Tuning a minibinder against a NIPSNAP domain protein

The target is a NIPSNAP domain-containing protein from Bacilli, possibly a single domain of it. Its site spans helices, strands and loops, mixing charged and hydrophobic side chains.

Target sequence: MFYRRKFYIVKNEFVEVFNAHFNENNLPNQIKHGARLLGRWMIPNDETTTEIFAIWEYDSYEKYKEIEANVRGDQEHVSKVNAWYDEHGGRDYVIKNYLLEVRSEQIETTLKRG

Starting 64-residue binder: QRFLGFPAFAKLAEDDDGYALYARLRLLEDRFGRPYFSLVLTRYDREGDPSDANTVRIRIPVPQ

Computed backbone of the complex, before any changes:
Amino acid sequence: MFYRRKFYIVKNEFVEVFNAHFNENNLPNQIKHGARLLGRWMIPNDETTTEIFAIWEYDSYEKYKEIEANVRGDQEHVSKVNAWYDEHGGRDYVIKNYLLEVRSEQIETTLKRG
Amino acid sequence: QRFLGFPAFAKLAEDDDGYALYARLRLLEDRFGRPYFSLVLTRYDREGDPSDANTVRIRIPVPQ
Repeated sequence: MFYRRKFYIVKNEFVEVFNAHFNENNLPNQIKHGARLLGRWMIPNDETTTEIFAIWEYDSYEKYKEIEANVRGDQEHVSKVNAWYDEHGGRDYVIKNYLLEVRSEQIETTLKRG
Repeated sequence: QRFLGFPAFAKLAEDDDGYALYARLRLLEDRFGRPYFSLVLTRYDREGDPSDANTVRIRIPVPQ
């Protein structure tokens, strides 16, 4: 098993829009290409920002790499992402004003399996 | 940690391979009430989704 954690610090006023983008665009495309979401959660970070994180599960690192390549090569999905960012002022604007931190981390389970 | 105000933001570079590099500086407060600067560097593929990027955070203590 290969596990990946996605972590975000997002301005409060963008949380609804960002979560909608995930649910409507990113998640369906990830599922289409074989990714498995274990969960995605949010919690207040400070007065103006929210922490959002998700845990993804893959059969192996090789499978993760294959899925990521297929996601990036899906031109219908790429077009939806481009349109979504354009509707919100563009990639640079969204990064500057709303997506304050983004992290992608390999993580390991602490649970033992027999 | 708390956000104390005055963020700074700069695009540092774009390259011919389609990546962009950003820096974000924020003044924050640690768990002991001491101020520090948080420098966040983000590199992302401009042809991909910025929500798939990765960042590095560096903490810079404010001299007392």

All structures and binding effects here come from computer prediction, with none measured in a laboratory. Each step mutates the current lead, initially the starting binder, and is compared with it. Only improvements are carried forward.

Step 1. Would F9W+D49E+D52E hurt the binder's grip?

Result: Yes, predicted binding weakens. Originally, strand residue F9 rests on target I95 and K96, loop residue D49 hydrogen-bonds to target H21, N26 and Y85, and D52 grazes target K6. The variant cannot be placed reliably, leaving the cause open.

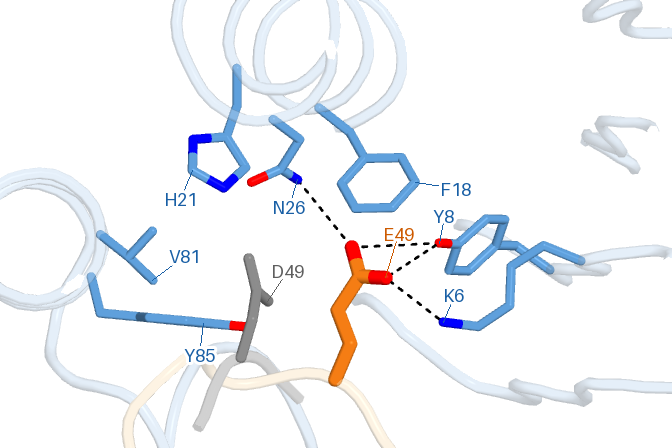
D49E near target H21, N26 and Y85, with the old side chain gray, the new orange and target residues blue. Here and below, any dashes link polar atoms that lie close in one sampled model; the text goes by what most predictions agree on, which may be fewer bonds.

Step 2. What would you expect from Y22W+R24A+A53L?

Result: Expect weaker binding. On the binder's second strand, Y22 hydrogen-bonds to target D92, and R24 to the target backbone at I95, K96 and L100. Loop residue A53 only brushes the target. No dependable pose emerges to apportion blame.

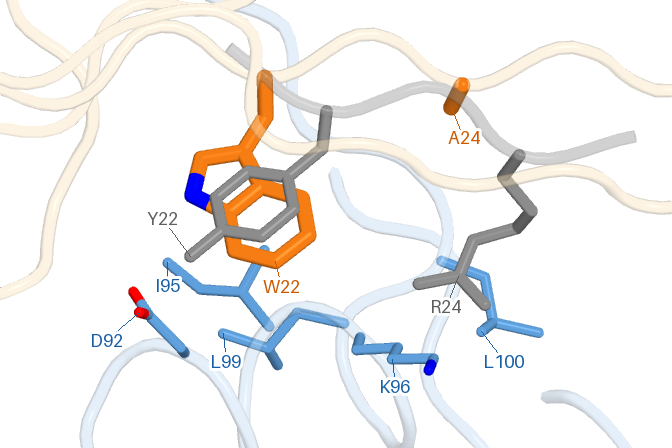
Y22W+R24A near target D92, I95, K96 and L100.

Step 3. True or false: P7E+Y44W+T55S would favor binding.

Result: True in the prediction, and this becomes the current lead. On the third strand, W44 keeps tyrosine's contact with target I95 and adds R91. On the fourth, S55 retains threonine's hydrogen bond to target V102, adding backbone pairing with it and packing against E101 and V102. Position 7 has no lasting contact either way. The individual contributions are unresolved.

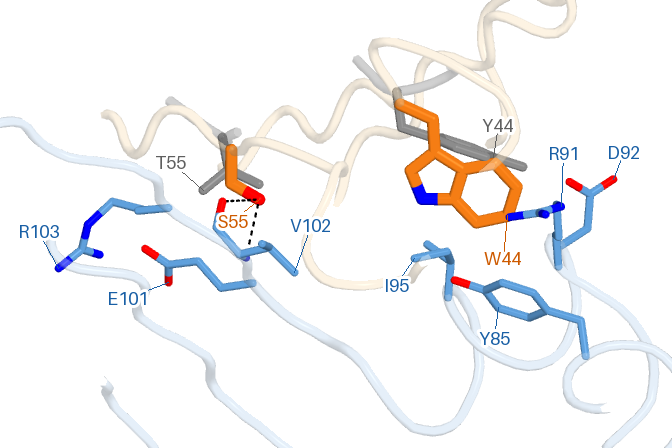
Y44W+T55S near target R91, I95, E101 and V102.

Step 4. Would K11F+R46N+D49M loosen the binder's hold?

Result: Yes, modelled binding weakens. First-strand K11 loses its salt bridge to target D92, M49 trades target H21 and V81 for V78, and position 46 hardly engages before or after. Losing polar partners plausibly explains the cost.

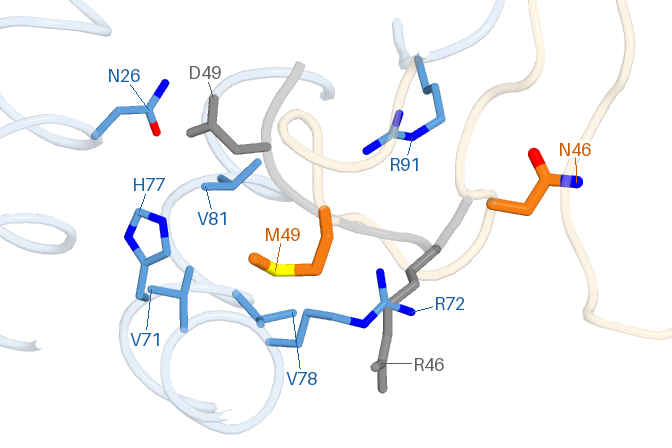
R46N+D49M near target V78, V81 and R91.

Step 5. What should happen with R24E?

Result: Expect much weaker binding. Arginine donates hydrogen bonds to the target backbone at I95 and K96 and leans on L100. Glutamate cannot donate those bonds, a likely reason, although its own placement is uncertain.

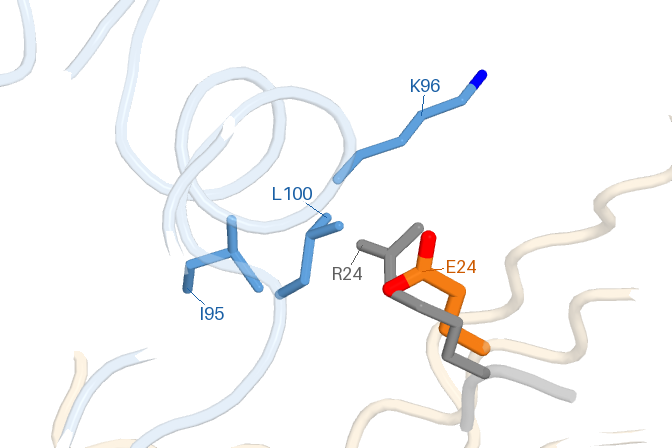
R24E near target I95, K96 and L100.

Step 6. True or false: D52E would strengthen binding.

Result: False; predicted binding is about the same. The loop aspartate forms a salt bridge with target R72, which glutamate merely skims, so that bridge seems dispensable.

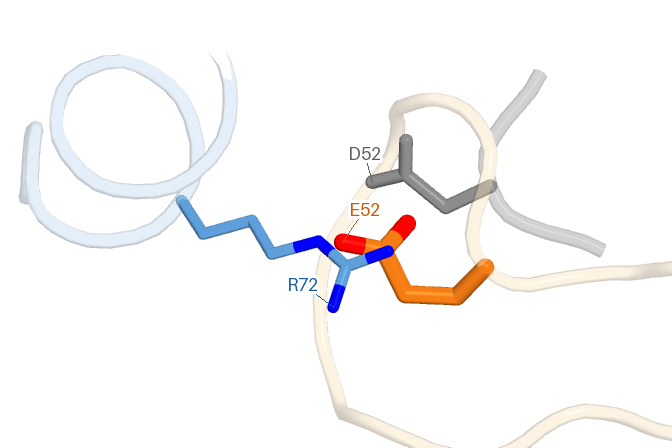
D52E near target R72.

Step 7. Would R24P hurt the grip?

Result: Yes, computed binding weakens. Proline cannot replace arginine's hydrogen bonds to the target backbone and may distort the binder's strand. There is no trustworthy pose to check this against.

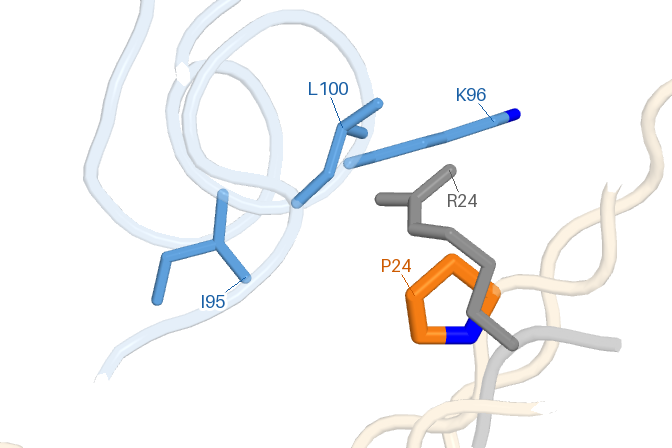
R24P near target I95, K96 and L100.

Step 8. What would you expect from S51W+N54W?

Result: Expect roughly unchanged binding. Loop residue S51 and strand residue N54 give up hydrogen bonds to target K6 and S104, and the tryptophans make only glancing contact. Neither bond appears essential.

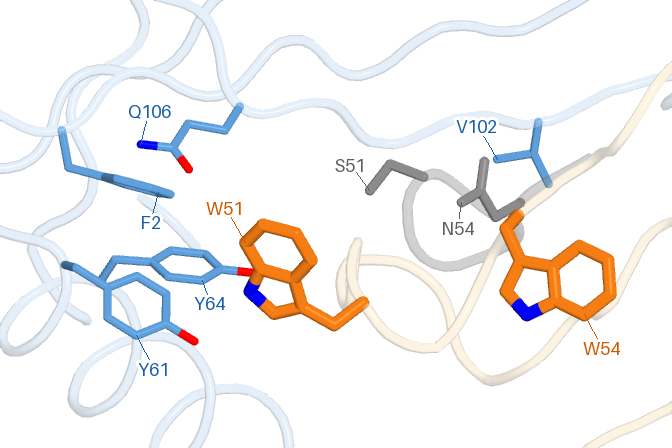
S51W+N54W near target Y61, Y64 and V102, with the old binder overlaid on the new pose.

Step 9. True or false: Q1N+K11H would favor binding.

Result: False; predicted binding falls. The binder's first residue brushes target N45 and D46 either way. H11 hydrogen-bonds to target D92 but lacks lysine's salt bridge and packing. Histidine is mostly neutral, so this and step 4 suggest that positive charge matters here.

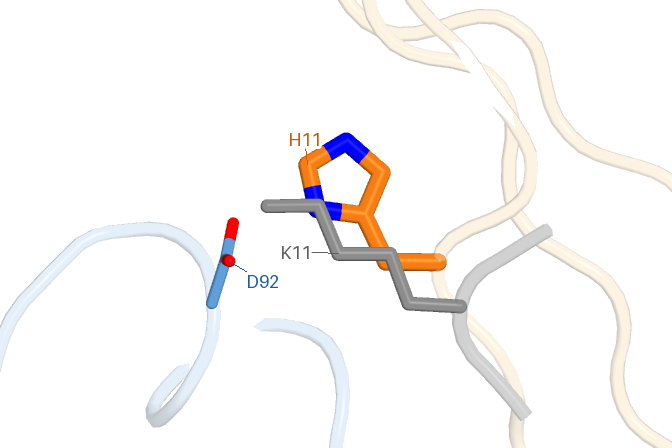
K11H near target D92.

Step 10. Would D49N+N54G weaken the hold?

Result: No, binding is predicted to stay about level. The binder loses hydrogen bonds to target H21 and S104 but shifts, pairing its E14 with target R91 and its Y19 with target R72. These contacts may compensate.

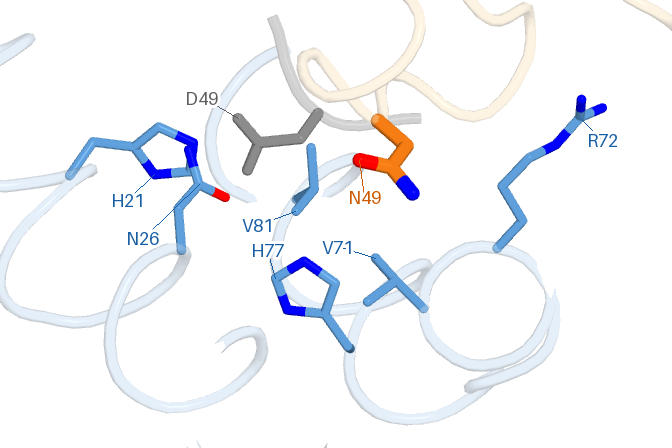
D49N near target H21, N26, V71 and V81.

Step 11. What should happen with R24K+E47D+S51L?

Result: Expect weaker binding. K24 still bonds to the target backbone, at I95 and L99 instead of I95 and K96. Loop position 47 remains marginal, while L51 keeps its backbone bond to target K6 and adds contact with V71. Lysine may imitate arginine imperfectly, but the contacts do not clearly explain the decline.

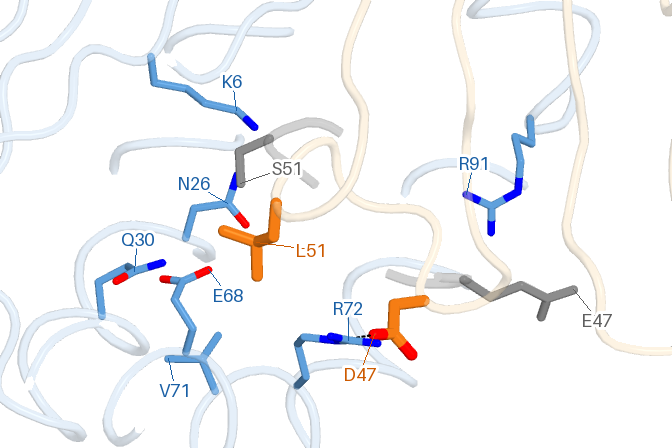
E47D+S51L near target K6, V71, R72 and R91.

Step 12. True or false: W44H+S51I+S55D would improve binding.

Result: False; modelled binding hardly changes. H44 stays on target I95, I51 loses the bond to target K6, and D55 exchanges pairing with target V102 for contact with R103. The binder shifts, and its E14, G18 and Y22 engage target R91, perhaps offsetting the losses.

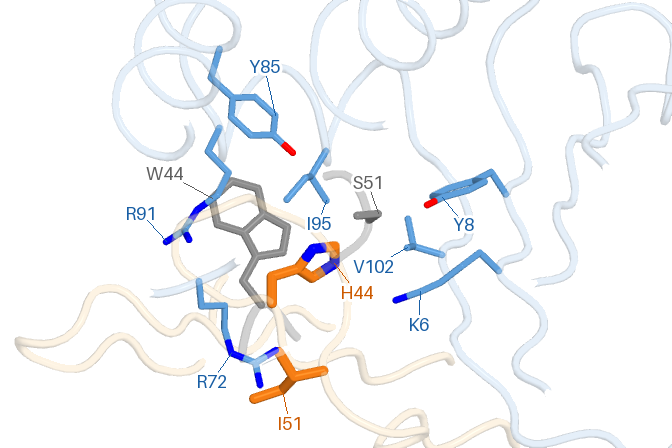
W44H+S51I near target K6, R72, I95 and V102.

Step 13. Would W44F+D49L hurt the grip?

Result: No, predicted binding improves, and both mutations enter the current lead. Like tryptophan, F44 lies against target R91 and I95. L49 abandons the hydrogen bond to target H21 and nestles among V71, R72, H77 and V78. This comparison alone cannot say which mutation helps.

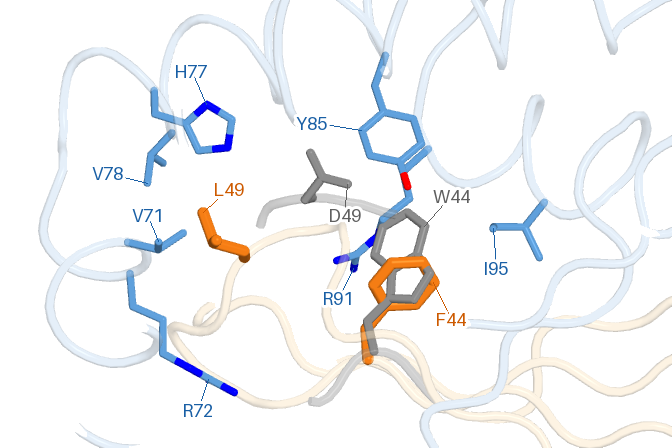
W44F+D49L near target V71, V78, R91 and I95, with the old binder overlaid on the new pose.

Step 14. What would you expect from P50S?

Result: Expect about the same binding. The loop proline sits against target V81 and Y85, whereas serine only skims its neighbors. That packing seems to add little in this version of the loop.

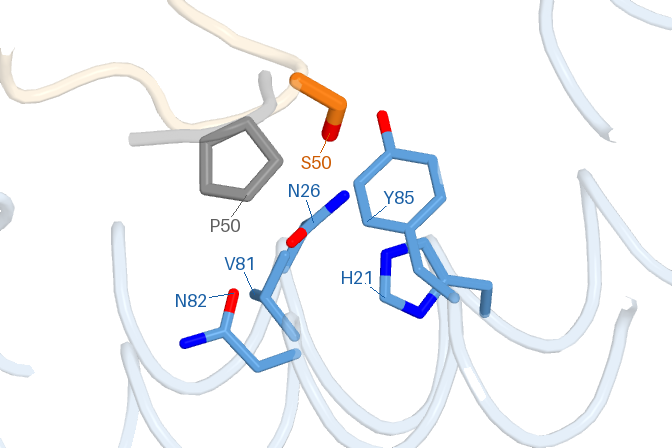
P50S near target H21, V81 and Y85.

Step 15. True or false: L49D would favor binding.

Result: True, by a large predicted margin, making this the current lead. D49 replaces leucine's packing with hydrogen bonds to target H21 and N26 and contact with V81, while binder E47 gains a salt bridge to target R91. A short polar side chain apparently suits this spot. Only W44F now separates the current lead from the step 3 design, so phenylalanine earns the credit in step 13.

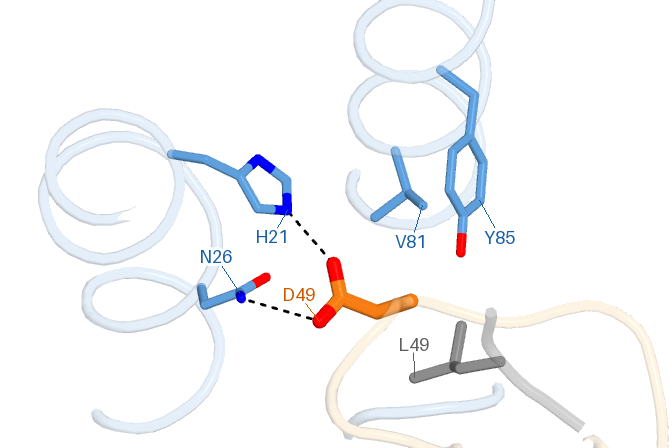
L49D near target H21, N26, V81 and Y85, with the old binder overlaid on the new pose.

Step 16. Would F44D+S55Y+R57Y loosen the hold?

Result: Yes, computed binding drops sharply. D44 gains a salt bridge to target R91 but sacrifices the aromatic ring. The binder shifts, Y55 loses backbone pairing with target V102, and fourth-strand Y57 loses arginine's salt bridge to target E101. Any of these could contribute.

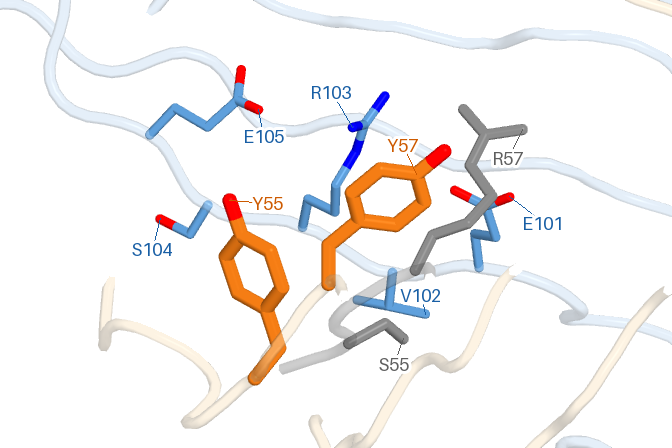
S55Y+R57Y near target E101, V102 and R103.

Step 17. What should happen with S55M?

Result: Expect far weaker binding. Methionine lies across target E101, V102 and R103, but serine's hydrogen bonds to V102 vanish, and binder R26 loses target D46 and L100. The longer side chain probably prevents close strand pairing.

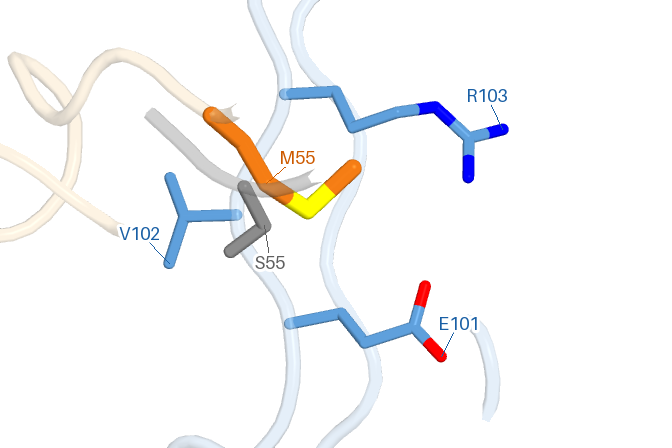
S55M near target E101, V102 and R103.

Step 18. True or false: G48W+P50F would strengthen binding.

Result: False; predicted binding is far weaker. W48 exchanges glycine's backbone bond to target Y85 for packing against R72 and H77. P50 by now sits among target F18, W84, Y85 and L99, and phenylalanine extends this to Y8 and I95, but binder S51 loses target K6 and Y8. The added bulk may distort the loop.

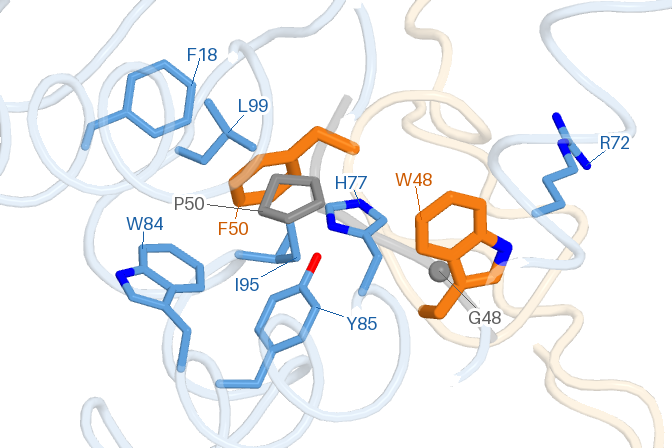
G48W+P50F near target F18, R72, W84 and Y85.

Step 19. Would V40F+R57K hurt the grip?

Result: Yes, modelled binding weakens greatly. Third-strand position 40 contacts target E101 either way, but K57 scarcely reaches it, losing arginine's salt bridge. Binder R26 and E47 lose their bridges too. Lysine's shorter reach or phenylalanine's bulk could be responsible.

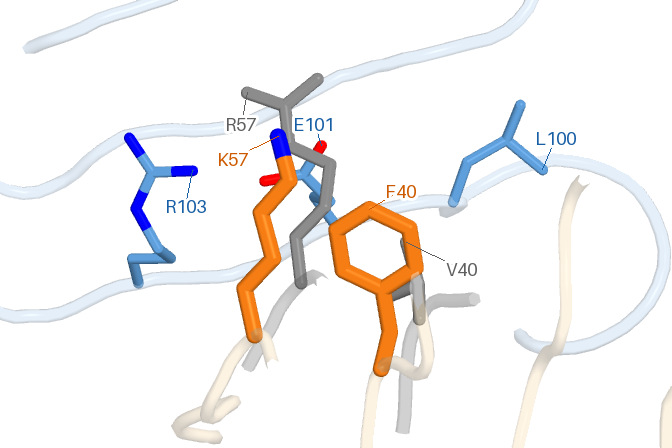
V40F+R57K near target L100, E101 and R103.

The best design overall comes from step 15. It carries P7E+Y44F+T55S relative to the start and is predicted to bind far better, with a confidently modelled interface.

Final sequence: QRFLGFEAFAKLAEDDDGYALYARLRLLEDRFGRPYFSLVLTRFDREGDPSDANSVRIRIPVPQ

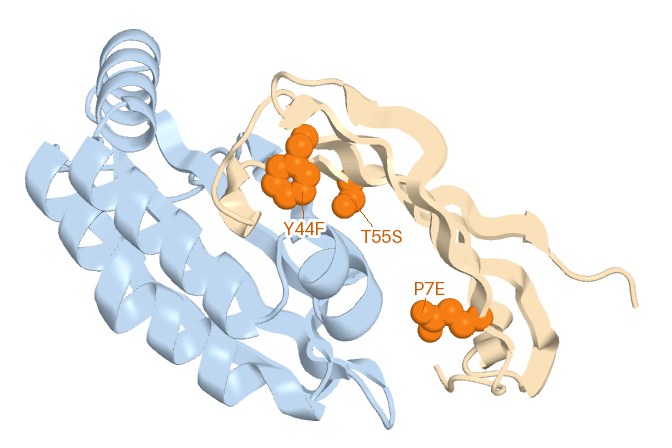
The final complex, with the target pale blue, the binder pale orange and side chains that differ from the start as orange spheres.

The predictions favor a binder that hydrogen-bonds to this target's backbone, using arginine at 24 for target I95 and K96 and a small serine at 55 for target V102. They prefer phenylalanine to tryptophan at 44, against target R91 and I95, and aspartate to leucine at 49, beside target H21 and N26. Less directly, combined mutations support keeping binder K11 and R57 opposite target D92 and E101, and binder F9 and Y22 on target I95.

Binder positions 51, 52 and 54 appear more forgiving. The predictions argue against glutamate or proline at 24, bulky side chains at 55, large aromatics at 48 and 50 together, and combining V40F with R57K.